The starting design is a nanobody of 124 residues, modelled against a bacterial SET domain-containing protein.

Target sequence: MIGGAGSLAAMIRSTDEPPQGMTPDDKGVAVRKVAAAGRGVFATRRFARGEVICRNPVLLLDQEDWRRCEATILDDYVYAWPEEGRPRAVSLGVGSLFNASDSPNIDVEIDVAAKTLTFRAIRPVEPGQELVLDYGWGAGAADRIRGGKSRTLHVVG

Starting nanobody: QVQLQESGGGLVQAGDSLRLSCAASGRTSSIKAMGWFRQAPGKEREFVAGIIWKTGRTHYADFVKGRFTISRDNVKNTVYLQMNSLKPEDTAVYYCAALIAIGSTYRERFYDYWGQGTQVTVSS

A model of the two together, with the target as the first chain:
């Protein structure tokens, strides 16, 4: 019984083998080094336009938590979150590792009710290509925020 | 942590041009995007233009229609708004804002830091 006394042991007691053919969301991407001494996310298979790359749950930071975390490494990995009182979200998965580009091949959709970020191809992506996004979603882009109400965006493609 | 100071506002006639500046200081390495917003009397503040600091990619409100151009100077940590062909309806207080996260540049709620604003008045 050593530190973290409920967490690791509980994970070990669950059945560790996933059902055959139901592998979690690691398919089709790999994290690799890029020339600028950072990391990027690369396709390892073909993605069609409109295809979901991944859907990441988020860790939401309220104002107090963000104040304590800003000016740390988290500055480079957080998404703005549209829900009042929760200004920042950390993507739990590769979604925090996509690099910026002025020629993006993915977009991001925020689902406030589901607390997820969905990353979707906006053009065909071939194996070996880096997955990159526009960090800013300009005013001319479709609103990709879903609130679980009248504000639902569907990215077609 | 980030301080923003706008300048360059003033009174001009319709058809004139004006260039606004916004100098950022403090923890500027955290800035992911800069934006310009404006607020006319009795109206809600609205997005004008945004620029992604790392890539230079720009975003514009539909009403801009090529009349305004946002740009940046990485050395001076300054963002500019060149406003051409000004109309009386462009009269507003113009605000500079900084976004410290990945997110839509048009959503004012996403921006963490704001300048005090600079008045632009366009007479007919």
């Amino acid at each position: 019984m050593i530190g973290g006394a409920g967490s690791l042991a509980a994970m070990i007691r669950s059945t560790d083998e996933p059902p055959q053919g139901m592998t979690p969301d690691d398919k089709g991407v790999a994290v690799r080094k890029v020339a600028a001494a950072g990391r990027g996310v690369f396709a390892t298979r073909r993605f069609a336009r409109g295809e979901v790359i991944c859907r990441n749950p988020v860790l939401l930071l309220d104002q107090e938590d963000w104040r304590r975390c800003e000016a740390t490494i988290l500055d480079d990995y957080v998404y703005a979150w549209p829900e009042e009182g929760r200004p920042r979200a950390v993507s739990l998965g590769v979604g925090s590792l996509f690099n910026a580009s002025d020629s993006p091949n993915i977009d991001v959709e925020i689902d406030v009710a589901a607390k997820t970020l969905t990353f979707r191809a906006i053009r065909p992506v071939e194996p070996g290509q880096e997955l990159v996004l526009d960090y800013g979603w300009g005013a001319g882009a479709a609103d990709r925020i879903r609130g679980g109400k009248s504000r639902t965006l569907h990215v077609v493609g | 942590q980030v301080q923003l100071q706008e300048s360059g506002g003033g009174l001009v006639q319709a058809g004139d041009s004006l260039r606004l500046s916004c100098a950022a200081s403090g923890r500027t390495s955290s800035i992911k995007a800069m934006g310009w917003f404006r607020q006319a009397p009795g109206k809600e503040r609205e997005f004008v233009a945004g620029i992604i600091w790392k890539t230079g990619r720009t975003h514009y409100a539909d009403f801009v229609k090529g009349r305004f151009t946002i740009s940046r100077d990485n050395v001076k940590n300054t963002v500019y708004l060149q406003m051409n062909s000004l109309k009386p309806e462009d009269t507003a207080v113009y605000y500079c804002a900084a976004l410290i996260a990945i997110g839509s540049t048009y959503r004012e709620r996403f921006y963490d830091y704001w300048g005090q604003g600079t008045q632009v008045t366009v007479s007919s």

Residues are numbered sequentially along each chain, not by an antibody scheme. The binder's CDR3 lies between two stretches of target loop, Val78 to Pro82 and Tyr135 to Gly138, and forms backbone hydrogen bonds with both. On one side, CDR1 meets the target's acidic Asp75 and Asp76. On the other, CDR2 reaches target Ala100 to Asp102, along with Asp134.

All structures here are predicted, and each outcome comes from comparing computed interfaces, not from measurement.

## Candidate 1: I100K

Binder Ile100, in CDR3, only grazes target Asp75, Val78 and Arg88. With lysine here, the design is predicted to bind much more tightly, and it becomes the current lead. Lys100 lies against target Glu70 and forms salt bridges with Glu70 and Asp75. The likely gain is that a positive charge now meets an acidic patch that isoleucine could not use.

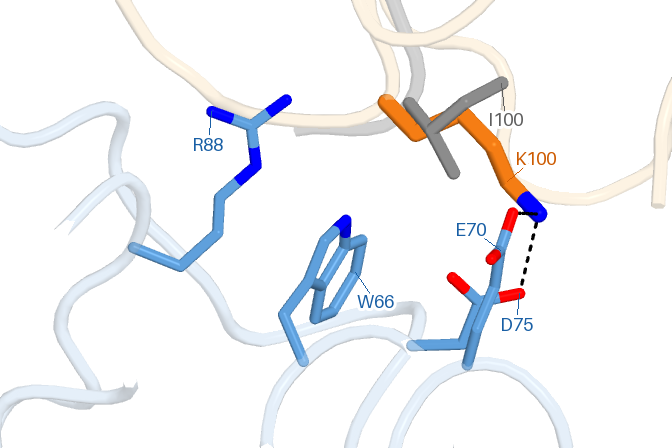
I100K, with the old side chain in gray, the new one in orange, and target Trp66, Glu70, Asp75 and Arg88 in blue. In every panel, a dashed line is a polar contact in that particular model; the discussion ignores those that don't recur across predictions.

## Candidate 2: A101F+G103I

In CDR3, Ala101 nestles against target Val78, Tyr79, Ala80 and Arg88, while Gly103 pairs its backbone with target Tyr135 and Trp137. The double substitution is computed to be highly unfavorable. No reliable binding mode emerges. Both small residues may lack room to grow, though their effects cannot be separated here.

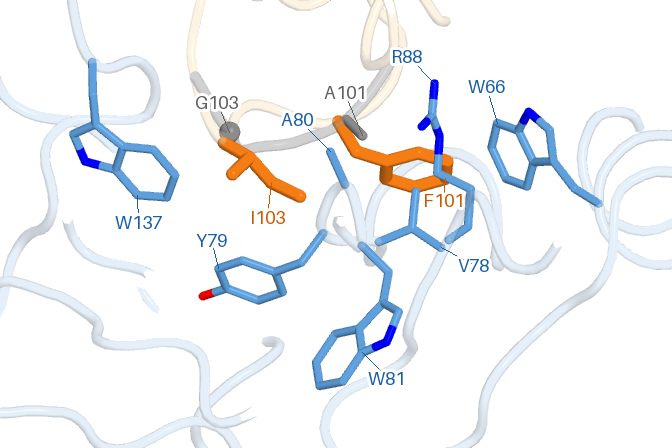
A101F+G103I overlaid on the lead's pose, with target Val78 to Trp81, Arg88 and Trp137.

## Candidate 3: D112Q

Asp112, late in CDR3, forms a hydrogen bond with target Trp66 and a salt bridge with Arg88. Predicted affinity falls with glutamine. Gln112 keeps only a hydrogen bond to Arg88, and binder Lys100 loses its salt bridge to Glu70. A neutral amide appears to be a poorer partner for the arginine than a carboxylate.

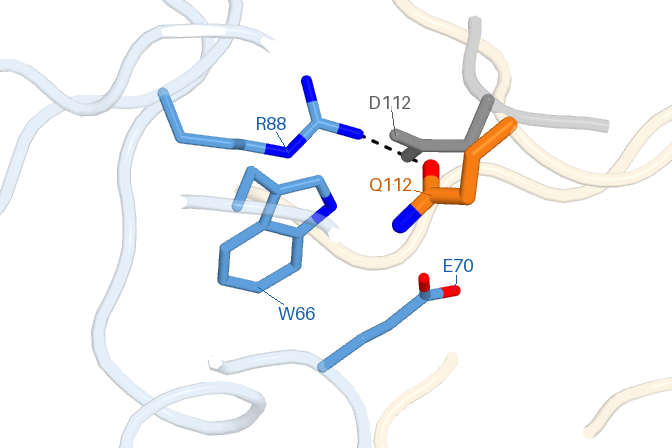
D112Q beside target Trp66, Glu70 and Arg88.

## Candidate 4: R27Y+D112V

Arg27 in CDR1 rests on target Ala71, and binder Asp112 holds target Trp66 and Arg88. This candidate is predicted to bind far worse, and it cannot be placed with confidence. Valine can make neither of the aspartate's polar bonds, which is a plausible cause, but the tyrosine may contribute.

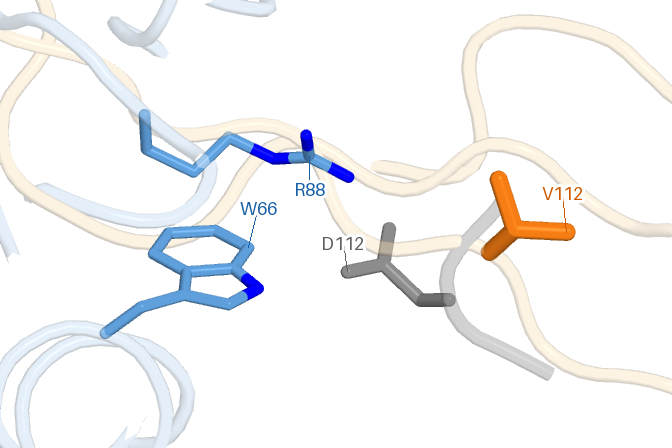
D112V overlaid on the lead's pose, with target Trp66 and Arg88.

## Candidate 5: I52V+R107F

Ile52 in CDR2 touches target Tyr135 and Gly136. In the current lead, Arg107 in CDR3 donates a hydrogen bond to the backbone of target Ser150. Predicted affinity rises, and both substitutions are carried forward.

Val52 keeps the Gly136 contact, Phe107 settles against target Ala141 and Leu153, and binder His59 gains a hydrogen bond to the Gly136 backbone. An aromatic ring probably suits the nonpolar surface at Ala141 and Leu153, although neither substitution is tested alone.

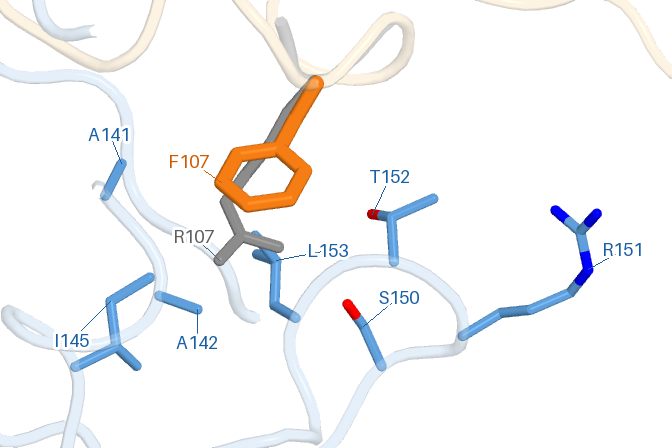
R107F among target Ala141, Ile145, Ser150 and Leu153.

## Candidate 6: I102F

Binder Ile102 pairs its backbone with target Val78 and Ala80, and its side chain sits among target Tyr79, Tyr135 and Trp137. Phenylalanine is predicted to be very harmful. The backbone bonds and both tyrosine contacts survive, but the ring picks up target Tyr77 and misses Trp137. Shape seems to matter in this aromatic cluster as well as hydrophobicity.

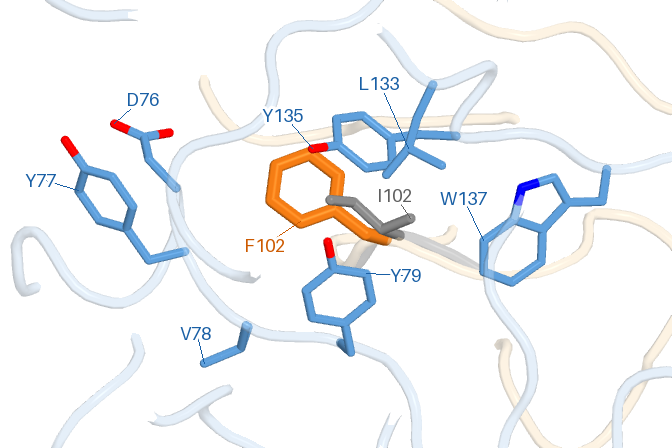
I102F with target Tyr77, Tyr79, Tyr135 and Trp137.

## Candidate 7: V52H

Binder Val52 lies on target Gly136. With histidine, the nanobody is predicted to bind much more weakly. His52 touches target Tyr135 instead, and binder Ile102 and Gly103 both lose their hold on Trp137. The larger, more polar ring may disturb the seating of CDR3, at a cost that new CDR2 contacts with target Asp134 do not repay.

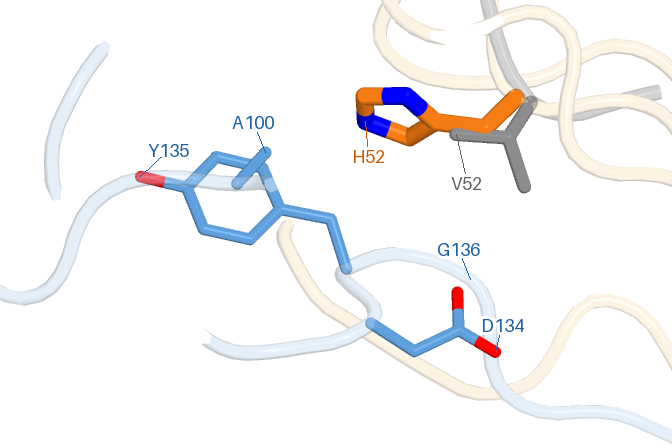
V52H next to target Asp134, Tyr135 and Gly136.

## Candidate 8: R57W+S104I

Arg57 in CDR2 bonds to the backbone of target Asp102 and forms a salt bridge with Asp134. Binder Ser104 just brushes target Trp137, Gly138 and Ala141. Predicted affinity falls sharply.

Trp57 spreads over target Asp102, Pro104, Asp134, Gly140, Ala141 and Arg144, and binder Ile104 meets Trp137. However, the pose shifts and the arginine's polar bonds are gone. Broader contact apparently fails to compensate, and either substitution could be responsible.

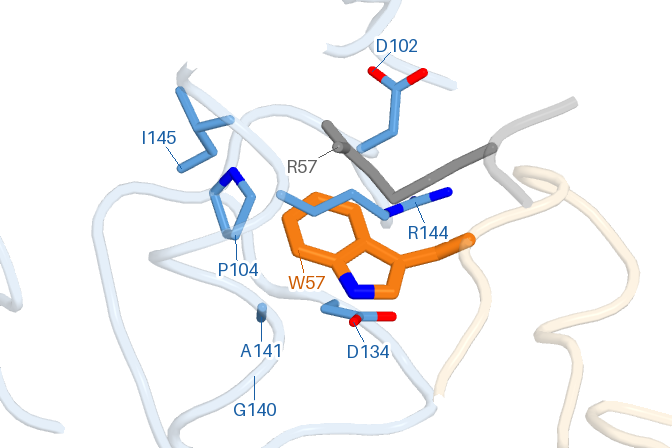
R57W with target Asp102, Pro104, Asp134 and Arg144.

## Candidate 9: K100I

Binder Lys100 bridges target Glu70 and Asp75, and this substitution restores the starting residue. The reversion is computed to be unfavorable. Ile100 makes only glancing contact with target Trp66 and Arg88, and the salt bridges disappear. This agrees with candidate 1 and supports the idea that the acidic patch rewards a positive charge.

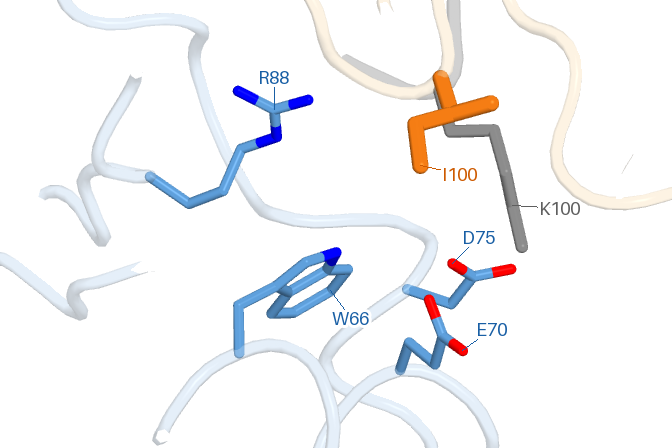
K100I near target Trp66, Glu70, Asp75 and Arg88.

## Candidate 10: A101I

Binder Ala101 is surrounded by target Val78, Tyr79, Ala80 and Arg88. The isoleucine variant is predicted to bind far worse, with no trustworthy placement on the target. Unlike candidate 2, this one isolates position 101. The space probably fits a methyl group but not a bulky, branched side chain.

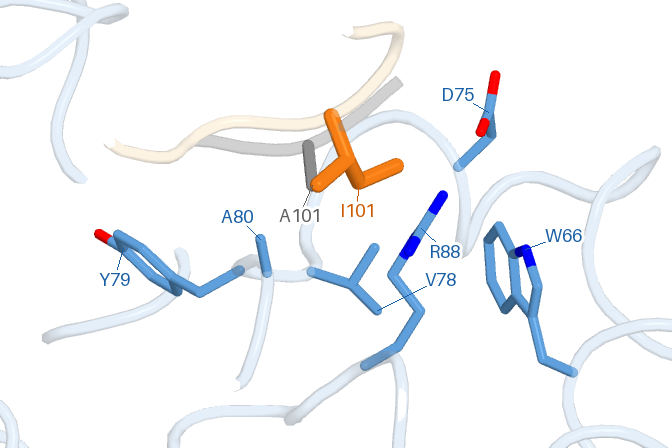
A101I with target Val78, Tyr79, Ala80 and Arg88.

## Candidate 11: K32R+T105P

Lys32 in CDR1 forms a salt bridge with target Asp76 and touches Tyr135. Binder Thr105 rests on target Gly136 and bonds to the Trp137 backbone through both its own backbone and its hydroxyl. Together the substitutions are predicted to be very harmful.

Arg32 keeps the lysine's contacts and adds a hydrogen bond to the backbone of target Asp75, whereas Pro105 retains only the Gly136 contact. Proline has neither a backbone NH nor a hydroxyl, making it the likelier cause, though this pair cannot prove it.

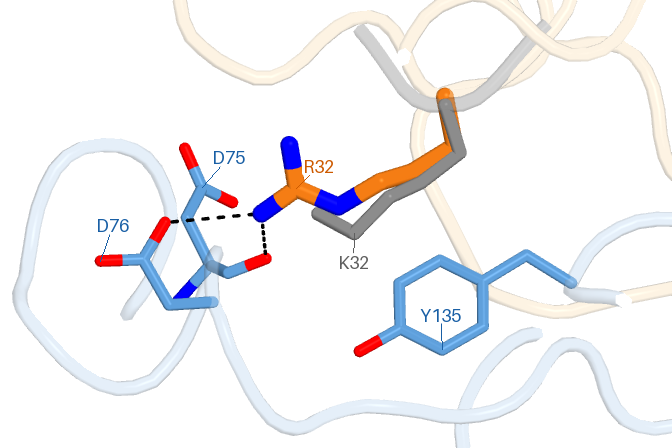
K32R beside target Asp75, Asp76 and Tyr135.

## Candidate 12: V52I+A101L

Binder Val52 contacts target Gly136, and binder Ala101 faces target Val78 to Ala80 and Arg88. Predicted affinity falls steeply, and the binding mode is uncertain. Isoleucine at position 52 is accommodated in the earlier leads, so suspicion rests mainly on leucine, in line with the other enlargements of Ala101.

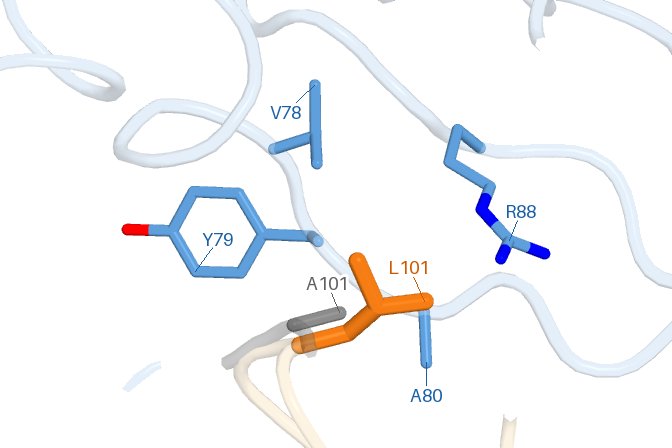
A101L with target Val78, Tyr79, Ala80 and Arg88.

## Candidate 13: S30I+D112G

Ser30 in CDR1 forms a hydrogen bond with target Asp75, while binder Asp112 engages target Trp66 and Arg88. The pair is computed to be strongly unfavorable and yields no dependable complex. Each substitution removes a polar group that had a partner, so either or both may explain the loss.

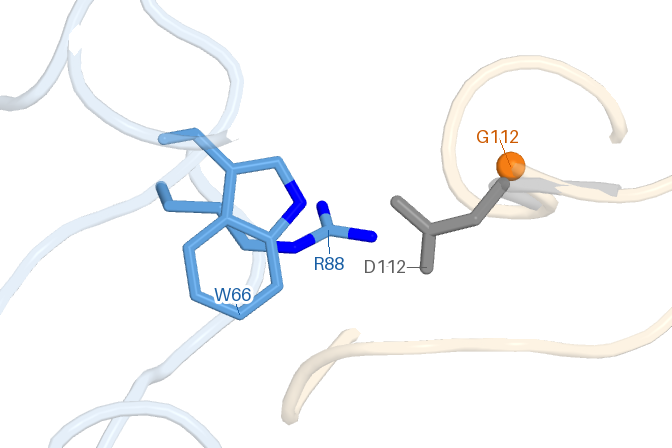
D112G overlaid on the lead's pose, with target Trp66 and Arg88.

## Candidate 14: Y106I+R109S

In the current lead's CDR3, Tyr106 touches target Ala139, and Arg109 bonds to the backbone of target Pro82. This candidate is predicted to bind more tightly and takes over as the current lead.

Ile106 lies against target Gly138 and Val155, and Ser109 forms a hydrogen bond with the backbone of target Thr152. Binder Phe107 also gains contact with target Ile145. The smaller side chains may let this part of CDR3 fit closer to the target's C-terminal segment, and the credit belongs to the pair.

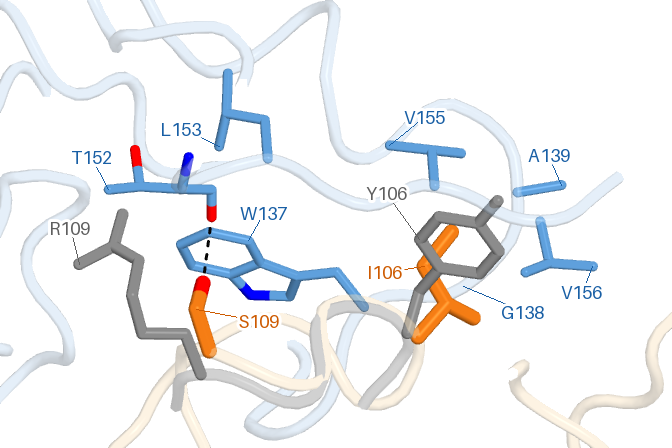
Y106I+R109S with target Gly138, Ala139, Thr152 and Val155.

## Candidate 15: G103F

Binder Gly103 makes backbone hydrogen bonds with target Tyr135 and Trp137. Adding a phenyl ring is predicted to make the design bind much more weakly. Phe103 reaches the target's Ile110, Trp137, Arg144 and Ile145, but its backbone bond to Trp137 is lost, as is the bond from the hydroxyl of binder Thr105. Glycine probably allows a close approach of the two backbones that bulk prevents.

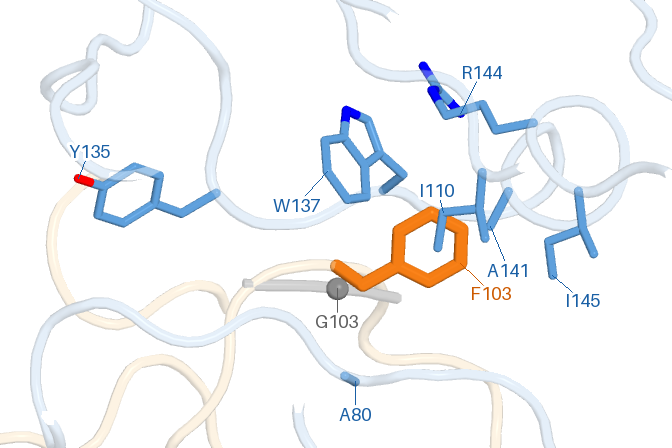
G103F among target Ile110, Tyr135, Trp137, Arg144 and Ile145.

## Candidate 16: I102P+F107D

Binder Ile102 bonds to target Val78 and Ala80 beside the aromatic cluster. Binder Phe107 now covers target Ala141, Ala142, Ile145, Leu153 and Val155. Replacing both is computed to be highly unfavorable.

Pro102 still touches target Tyr79 and Tyr135 but loses the backbone bonds and the Trp137 contact. Asp107 gives up the nonpolar patch for a hydrogen bond to target Ser150. Both losses plausibly matter, in unknown proportions.

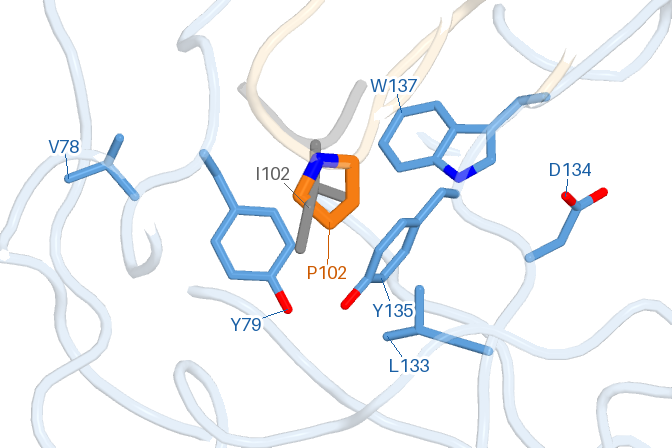
I102P with target Val78, Tyr79, Tyr135 and Trp137.

## Candidate 17: H59Y

His59 in CDR2 bonds to the backbone of target Gly136 and leans on Trp137 and Gly138. The tyrosine variant is predicted to bind worse. Tyr59 keeps these contacts and adds a hydrogen bond to target Asp134, so the local contacts do not explain the result. Elsewhere, binder Gln1, Arg27 and Ser30 lose contacts with target Glu70 or Asp76, which may reflect a small change in seating.

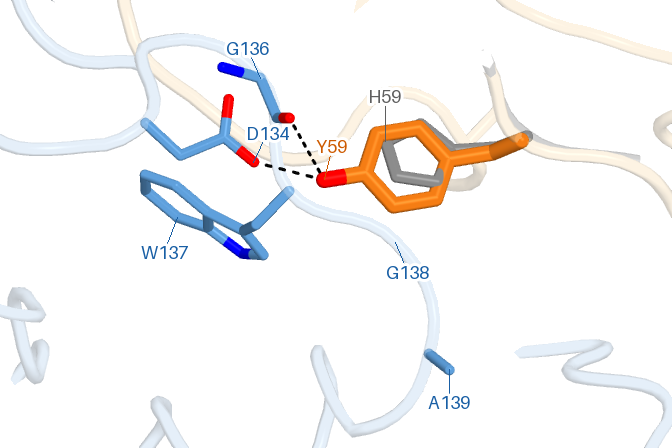
H59Y beside target Asp134, Gly136, Trp137 and Gly138.

## What the predictions favor

The best design is candidate 14, which carries I52V+I100K+Y106I+R107F+R109S. It is predicted to bind much more tightly than the starting nanobody, and its interface is modelled with confidence.

Final sequence: QVQLQESGGGLVQAGDSLRLSCAASGRTSSIKAMGWFRQAPGKEREFVAGIVWKTGRTHYADFVKGRFTISRDNVKNTVYLQMNSLKPEDTAVYYCAALKAIGSTIFESFYDYWGQGTQVTVSS

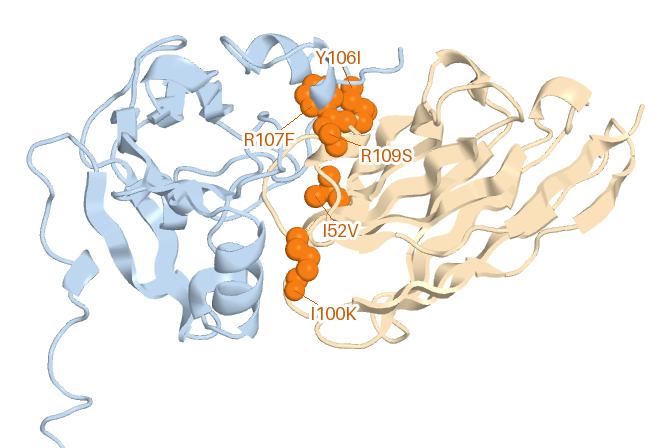
The whole final complex, with the target in pale blue, the binder in pale orange, and side chains that differ from the start as orange spheres.

At the center, the predictions favor a closely fitting CDR3 whose backbone pairs with target Val78, Ala80, Tyr135 and Trp137. That means keeping the binder's small Ala101 and Gly103, aliphatic Ile102 and hydrogen-bonding Thr105. Each enlargement tried alone at positions 101 to 103 is predicted to be very harmful, as are both pairs that put proline into this stretch.

Around that center, they favor complementary charges: binder Lys100 facing target Glu70 and Asp75, and binder Asp112 facing target Arg88. In CDR2, valine is preferred to histidine at position 52, and histidine to tyrosine at 59. Paired substitutions give less direct support for keeping the binder's polar Ser30 and Arg57.

Toward the target's C-terminal end, again on the evidence of pairs, they favor nonpolar binder residues at 106 and 107, against the surface formed by target Ile145, Leu153 and Val155, with a small polar residue at 109. Throughout, they argue against gaining side-chain contact at the expense of backbone hydrogen bonds or the salt bridges that flank them.